# Designing a minibinder against Aspergillus phospholipase A2

Our target is phospholipase A2 from Aspergillus: MKANSFLIALLPTALAIPLPTPNEGATSLSESQRLQSITDELMFGLELPDFTARREANDPPQLDWYSDGCTRAPSNPLGFPFQRACERHDFGYQNYRIQGRFTKAAKAQIDLRFKEDLYYQCELGRAVGICKKLARLYYRASGRHGGKDAAKRRELDELL

Our starting binder is: MTPEERRILEEIRALLEYILERGEPPTPEERERFRRLLAAYEGVNPYFEDAEPFLFFLELAAGDPELRRETLETHIEIVEDEMARA

Computed backbone of the complex, before any changes:
């Protein structure tokens, strides 16, 4: 019988003062803060192609990478490659919701990044003026009709 | 571009211009006419392959007159660019 691994380490109780490991409290709080910091870097710190590479790798796997493209709108209207911008926009909304950070202020920043990403895609191709007019339409629609669950309670949270 | 294709594009533009000038959302009859016109257009252009994303976008903008105006103006320019490619 080799299942006798109950109290393997009989520490002298008088001399063994358990110290909290440096990582126990920090692991759960540190992981949440790490994921929020990574989310913000992915959302606001990377150029769109670098975001896309991270999305295709599911890196890090703890974040929500789901996207249905441009949701109800064409993902590549007139051949304009808007799908990648919509993927980052979906990423921002989803992960801010999961993290309890999806305020109206955060939504506005995510929507502005969406416009910037759409413009980036427009500048890579032809008919830039029409492309940007369509991109602005996508941005305005997101601002007026998207993410209606964004919290209005930021002021209550700040009373802590 | 064939004369029939040009006539279809001219009808699409006229419909969108009428809706824009009226200043109200498209009626069910106007939405169905738009669907038929896009389906009849045989030119190769992704915009004309599916009317539903555009019609949904106009419905989304129904309570937002400025977004509706911008939507219609943008789509009129798309049709005019297609006409100019012929």
């Amino acid at each position: 019988m080799k299942a006798n691994s109950f109290l393997i380490a009989l520490l002298p109780t008088a001399l063994a003062i358990p110290l909290p490991t440096p990582n126990e409290g920090a692991t759960s709080l540190s992981e949440s803060q790490r994921l929020q910091s990574i989310t913000d870097e992915l959302m606001f710190g990377l150029e769109l192609p670098d975001f896309t590479a991270r999305r295709e790798a599911n890196d890090p796997p703890q974040l929500d990478w789901y996207s249905d493209g441009c949701t109800r709108a064409p993902s590549n209207p007139l051949g304009f490659p808007f799908q990648r911008a919509c993927e980052r926009h979906d990423f921002g909304y989803q992960n801010y919701r999961i993290q309890g950070r999806f305020t109206k202020a955060a939504k506005a920043q995510i929507d502005l990044r969406f416009k910037e990403d759409l413009y980036y895609q427009c500048e890579l191709g032809r008919a830039v003026g029409i492309c940007k007019k369509l991109a602005r339409l996508y941005y305005r629609a997101s601002g007026r009709h998207g993410g209606k669950d964004a919290a209005k309670r930021r002021e209550l949270d700040e009373l802590l | 571009m064939t004369p029939e294709e040009r006539r279809i594009l001219e009808e699409i533009r006229a419909l969108l211009e009428y809706i824009l000038e009226r200043g109200e959302p498209p009626t069910p009859e106007e939405r169905e006419r738009f669907r038929r016109l896009l389906a009849a257009y045989e030119g190769v252009n992704p915009y004309f392959e599916d009317a539903e994303p555009f019609l949904f976008f106009l419905e989304l903008a129904a309570g937002d007159p400025e977004l509706r105006r911008e939507t219609l103006e943008t789509h009129i320019e798309i049709v005019e660019d297609e006409m100019a490619r012929a």

Every structure here is predicted, and every effect comes from comparing computed interfaces, not from measurement.

## 1. P53W and E70W

We begin with two tryptophans. They replace binder P53, which rests against target A73 and P74, and binder E70, which forms a salt bridge with target R140.

The prediction is that this variant will lose much of its affinity. No reliable binding position emerges, so we can only infer that the added bulk, the lost charge or both are responsible. The starting design remains the running best.

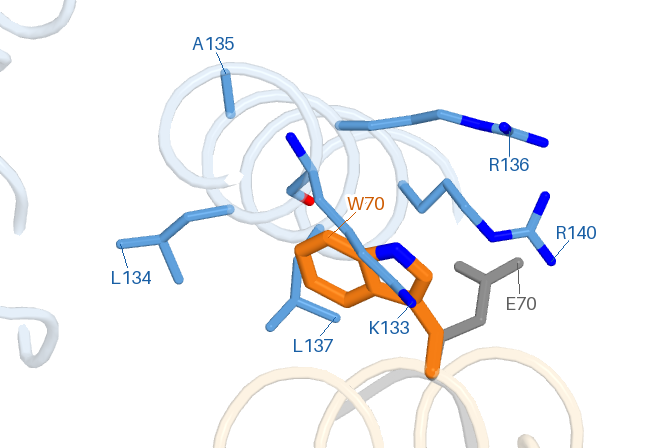
E70W laid onto the earlier pose, with the old side chain gray, the new one orange, and target residues including R136, L137 and R140 blue. These views use one predicted model apiece and draw its polar contacts as dashes; the text follows the consensus of the predictions, so the two can differ.

## 2. N45Y and F56Y

Next come two tyrosines. In the binder, loop residue N45 just grazes target L78, while F56 on helix 3 lies against target R72.

This variant's predicted affinity, compared with that of the running best, is lower. Y45 stays marginal, and Y56 adds a hydrogen bond to target R72. So an extra hydrogen bond need not improve a design, though either mutation could carry the cost. We keep neither.

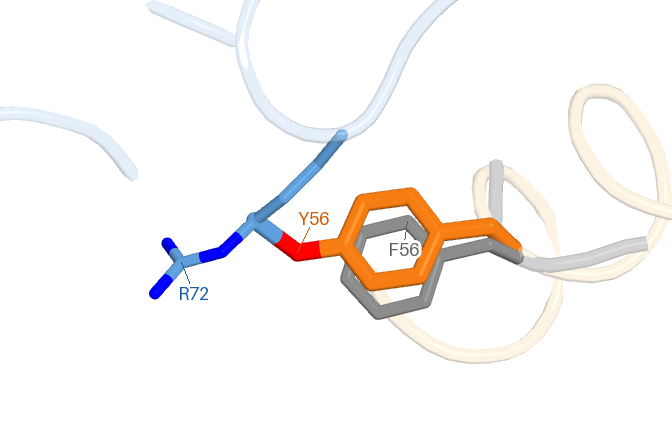
F56Y beside target R72.

## 3. L60V

Binder L60, on helix 3, touches target H145 and makes a backbone hydrogen bond to it. It becomes the shorter valine.

With L60V in place, modelled binding rises, and we have a new running best. V60 itself has no stable contact, but binder P46 now meets target A127, and binder E66 forms a salt bridge with target R144. Perhaps the smaller side chain lets other parts of the binder settle closer.

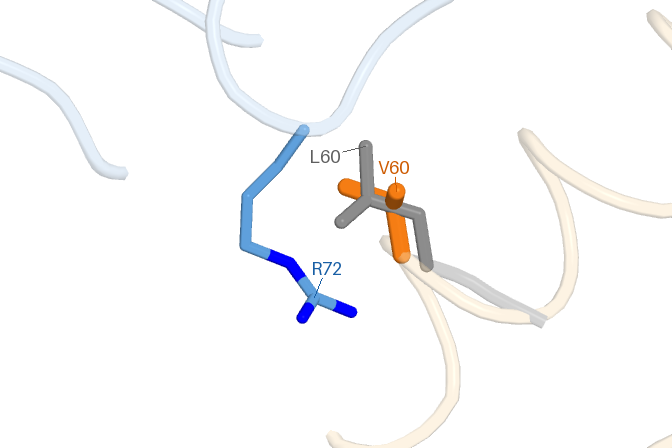
L60V, with the old binder laid onto the new pose and target R72 drawn.

## 4. E66S, L67F and D81H

All three mutations sit on the binder's helix 4. E66 pairs with target R144, L67 touches target A141, and D81 pairs with target K133.

Now, when it comes to this trio, predicted binding gets better, and we carry all three forward. In a shifted pose, F67 spreads across target L137, R140, A141 and R144. S66 hydrogen-bonds to target R140, and H81 rests on target I130. Binder V60 and D64 gain contacts too. The aromatic ring plausibly covers this face of the target helix better than leucine, but we cannot separate the contributions.

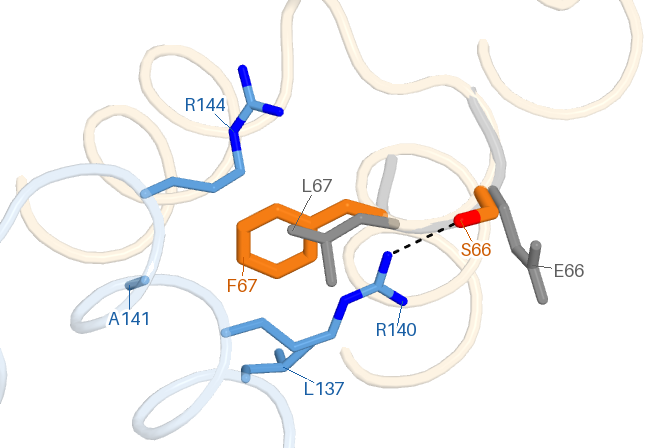
L67F and E66S near target L137, R140, A141 and R144, with the old binder laid onto the new pose.

## 5. Y47I and E77W

Binder Y47, in a loop, lies against target P74, P77 and L78. Binder E77, on helix 4, touches target I130 and forms a salt bridge with target K133.

This variant is expected to lose a great deal of affinity. I47 contacts target L78 and L134 but leaves the prolines, while W77 retains only target I130. Losing the tyrosine ring may matter, as may putting a bulky group beside the lysine. The running best stands.

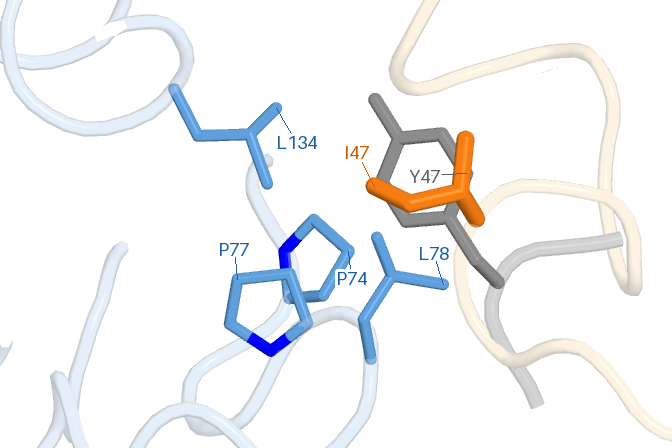
Y47I among target P74, P77, L78 and L134.

## 6. N45S, E70N and E77I

Binder N45 still only brushes target L78. On helix 4, E70 touches target L137 and pairs with target R136 and R140, while E77 meets target I130 and K133.

Against the running best, this variant's computed affinity is far lower, and we drop it. Its placement is too uncertain to read contacts from. A reasonable guess is that removing two acids is costly opposite such a positively charged helix.

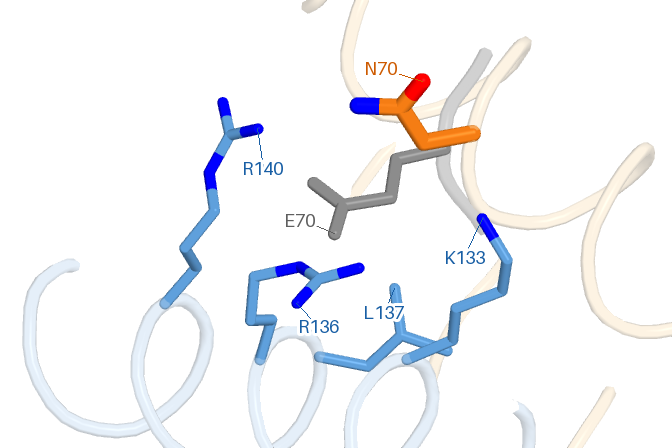
E70N with target K133, R136, L137 and R140.

## 7. F57H, V60S and E77D

On the binder's helix 3, F57 nestles against target L137, Y138 and A141, and V60 touches target A141 and H145. Both turn polar, while binder E77, paired with target K133, gets shorter.

With these mutations in place, predicted binding falls sharply. H57 holds only target Y138, although S60 makes backbone hydrogen bonds to target R144 and H145, and D77 keeps the salt bridge. Lost hydrophobic coverage is a likely cause. We stay with the running best.

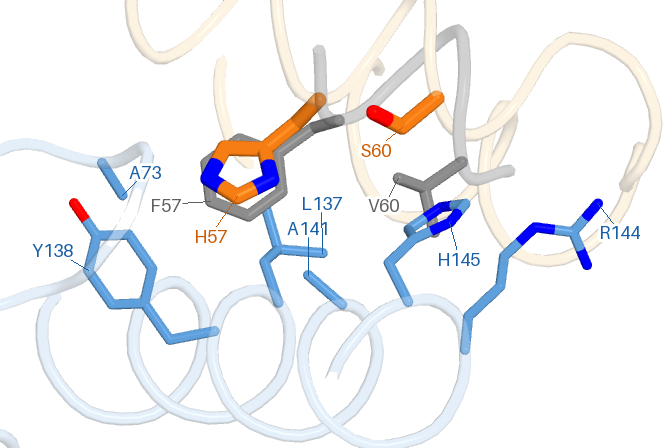
F57H and V60S with target L137, Y138, A141, R144 and H145.

## 8. V60L and S66A

Here binder V60, against target A141 and H145, returns to leucine. Binder S66, hydrogen-bonded to target R140, becomes alanine.

For this pair, modelled binding gets worse, so neither is kept. L60 touches the same residues as valine, but A66 has no lasting contact, and binder E70 no longer packs against target R136. Suspicion falls on the missing hydroxyl, though this design does not isolate it.

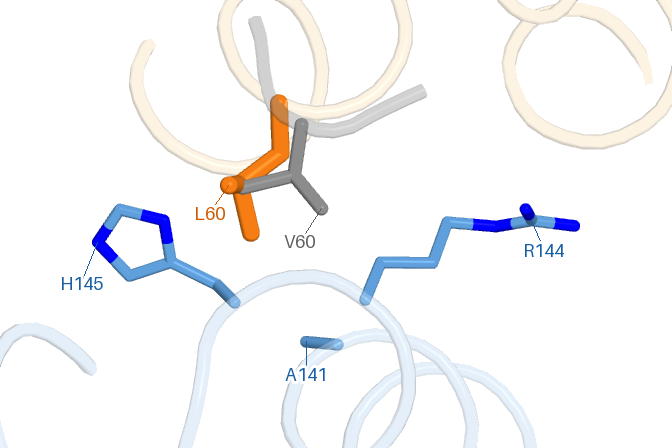
V60L near target A141, R144 and H145.

## 9. S66A

Now we see S66A alone, removing the binder hydroxyl that bonds to target R140.

The S66A variant is predicted to lose affinity. Alanine hardly reaches the arginine, which supports the idea that the hydrogen bond is useful here. Serine stays.

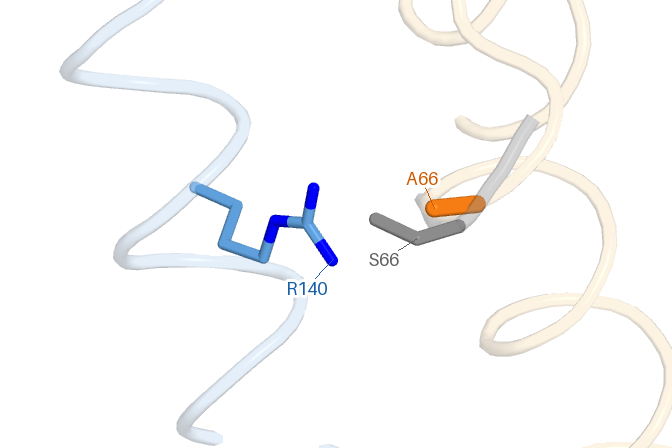
S66A beside target R140.

## 10. E49P and D50A

Binder E49 sits in a loop and D50 at the start of helix 3. Neither has a consistent partner on the target.

With E49P and D50A in place, computed binding rises, and this becomes the running best. A50 still makes no lasting contact, but P49 meets target L78. Binder Y47 gains a backbone-to-backbone hydrogen bond with that leucine and touches target G79. Proline may stiffen the loop while offering the leucine a nonpolar surface, though removing either acid could also help.

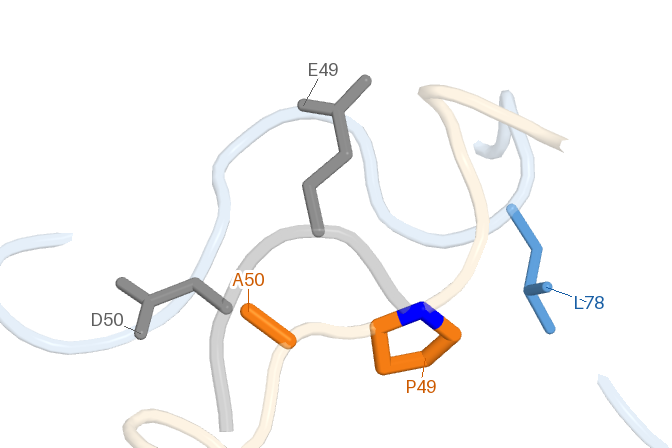
E49P and D50A near target L78, with the old binder laid onto the new pose.

## 11. T74I

Binder T74, on helix 4, lies against target K133 and L137. Isoleucine keeps its branched shape but is larger and has no hydroxyl.

The T74I variant's predicted affinity is much lower than that of the running best. I74 touches the same partners, yet binder S66 loses its hydrogen bond to target R140, and binder E70 and T71 lose packing against target R136 and L137, respectively. The extra bulk may wedge the helices apart. We keep threonine.

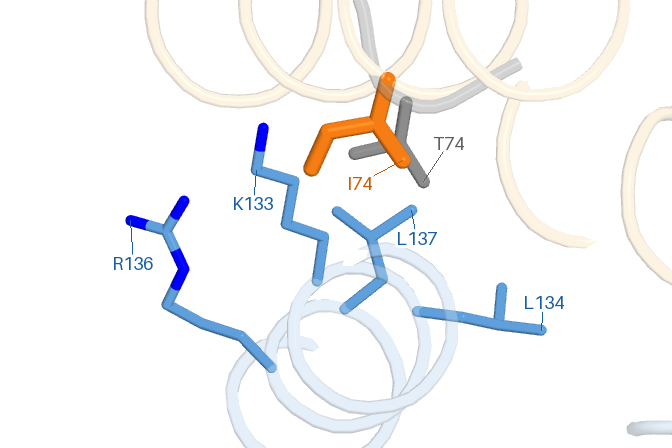
T74I with target K133, L134, R136 and L137.

## 12. F56Y, E59S and D64P

On the binder's helix 3, F56 leans on target R72, and E59 forms a salt bridge with it. In the following loop, D64 pairs with target R140 and R144.

When it comes to these three, expected binding gets far worse, and we discard them. Y56 still touches target R72 and P64 touches target R144, but the salt bridges are gone, with S59 merely skimming target L159. Binder Y47 also releases target L78 and G79. The lost charge pairing is a plausible cause.

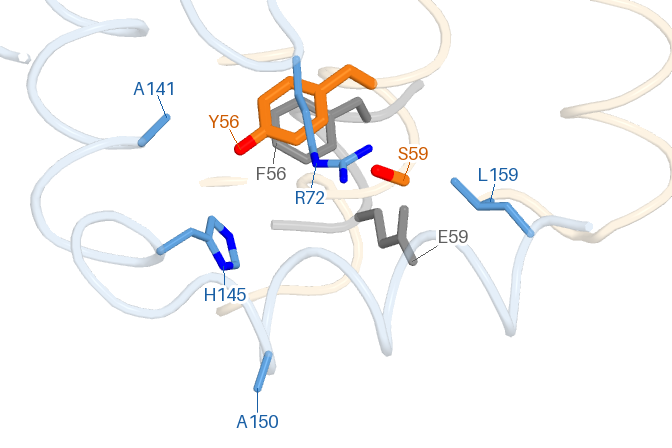
F56Y and E59S with target residues including R72, H145 and L159.

## 13. D64L

This time only binder D64 changes, trading the charge that pairs with target R140 and R144 for a nonpolar side chain.

By prediction, the D64L variant will lose affinity heavily. L64 lies against target R144 and H145, the pose moves, and binder F48 replaces Y47 against target L78. Apparently the new packing cannot make up for an acid facing these arginines. Aspartate stays.

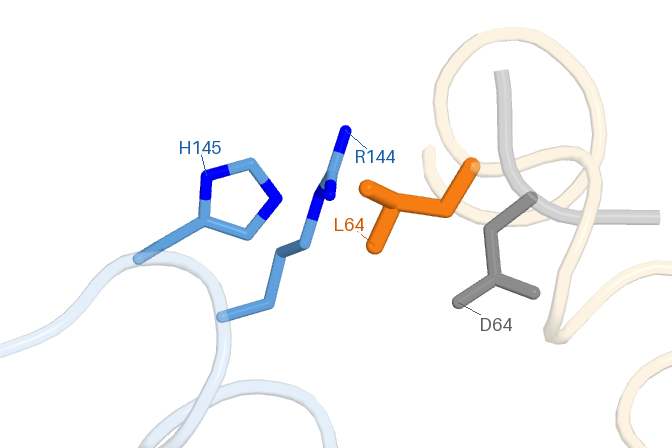
D64L near target R144 and H145, with the old binder laid onto the new pose.

## 14. A62Y, F67E and E77W

Binder A62, on helix 3, makes a backbone hydrogen bond to target R144. F67 covers target L137, R140, A141 and R144, and E77 meets target I130 and K133.

Compared with the running best, this design has far lower modelled affinity, and we set it aside. There is no dependable pose to inspect. Glutamate may be poorly suited to the nonpolar patch that F67 covers, but either new aromatic could also interfere.

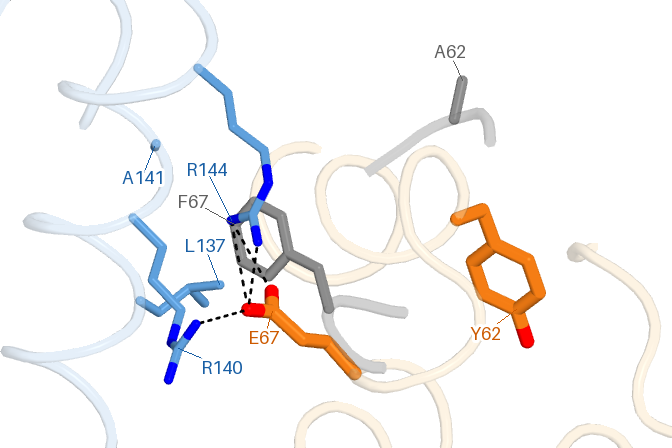
F67E and A62Y with target L137, R140, A141 and R144.

## 15. Y47N and S66Y

Binder Y47 touches target L78 and G79 and bonds to the leucine's backbone. Binder S66 bonds to target R140.

With Y47N and S66Y in place, predicted binding falls steeply. N47 loses its hold, while Y66 keeps the hydrogen bond and lies along target R140 and R144. The pose shifts, taking binder F57 and V60 off target A141 and separating binder E59 from target R72. Either mutation might drive that rearrangement, and neither goes forward.

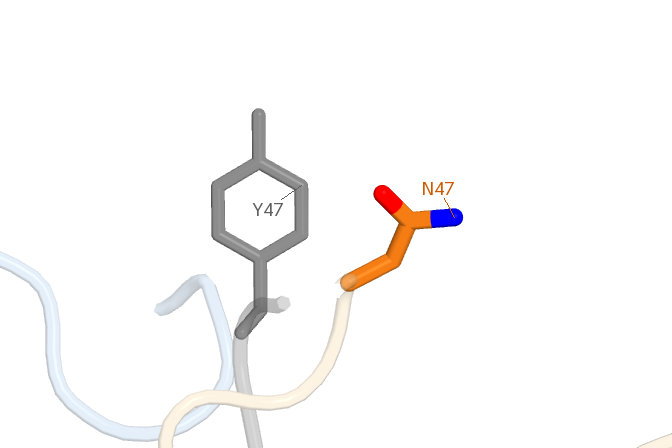
Y47N, with the old binder laid onto the new pose and no target residue close enough to draw.

## 16. E21A, P53T and E77A

Binder E21, on helix 1, has no regular contact with the target. P53 touches target P74, while E77 touches target I130 and pairs with target K133.

Now, for this combination, computed binding gets better, giving us a new running best. T53 reaches target P77 and L134, A77 still touches target K133, and A21 stays out of contact. Binder F48, E52 and F56 pick up target L78, P74 and A73, respectively, as binder Y47 lets go. A better fit along the target loop may explain the gain, though no single mutation can claim it. Notice that the E77 salt bridge is dispensable here.

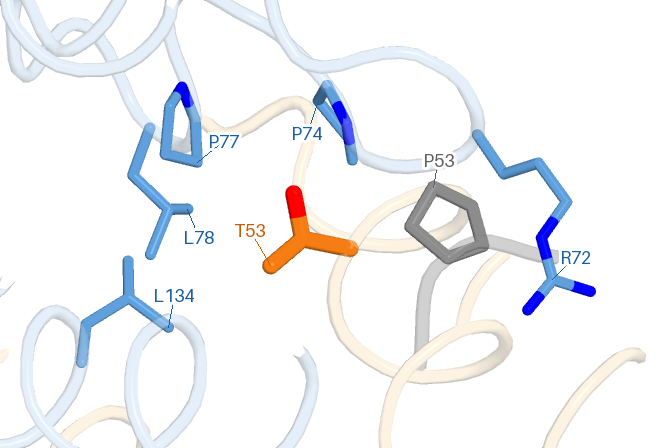
P53T among target R72, P74, P77, L78 and L134.

## 17. F56N, E70P and H75M

Binder F56 rests on target R72 and A73. On helix 4, E70 pairs with target R136 and R140, and H75 scarcely reaches target L137.

This variant is expected to lose much of its affinity, so the running best stands. No trustworthy pose emerges. Proline removes the acid and may distort helix 4, while asparagine removes an aromatic surface; either could contribute.

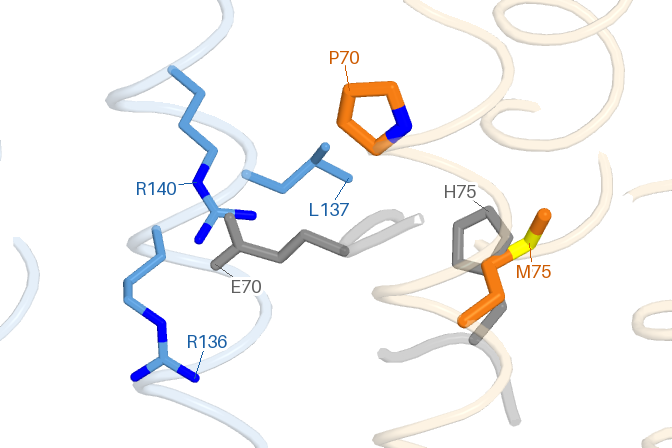
E70P and H75M with target R136, L137 and R140.

## What this target wants

The best overall is design 16, predicted to bind far better than the start. It carries E21A, E49P, D50A, P53T, L60V, E66S, L67F, E77A and D81H, and its interface is modelled with confidence.

Its sequence is: MTPEERRILEEIRALLEYILARGEPPTPEERERFRRLLAAYEGVNPYFPAAETFLFFLEVAAGDPSFRRETLETHIAIVEHEMARA

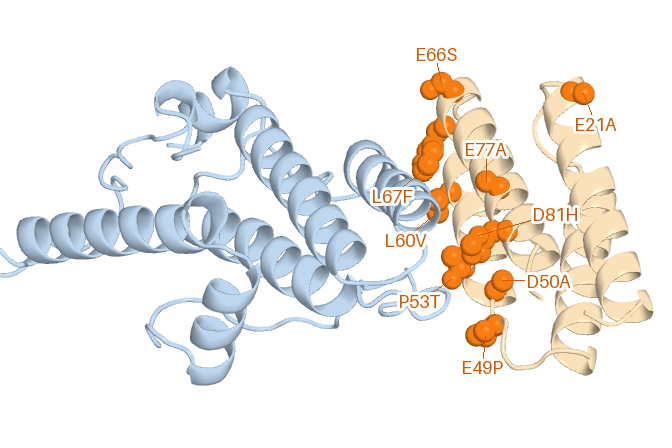
The final complex, with the target pale blue, the binder pale orange, and side chains that differ from the start as orange spheres.

The predictions favor a hydrophobic centre, with binder F57 and F67 covering the target helix around L137. Beside it, they favor partners for the target's R136, R140 and R144: acids at binder positions 64 and 70, and a hydrogen-bonding serine at 66. Single mutations support D64 and S66, along with valine over leucine at 60 and threonine over isoleucine at 74. The other preferences rest on combined changes.

Along the target loop from R72 to L78, the favored binder packs with F48, E52, T53 and F56. Near target I130 and K133 it uses A77, I78 and H81, with no need for an acid at 77.

Finally, the predictions argue against polar replacements for the central phenylalanines, removal of the acids facing the arginines, and extra bulk at binder position 74. Designs with tryptophan at 53, 70 or 77 also fare poorly, always alongside other mutations. Here, a larger side chain or an added contact is no guarantee of better predicted binding.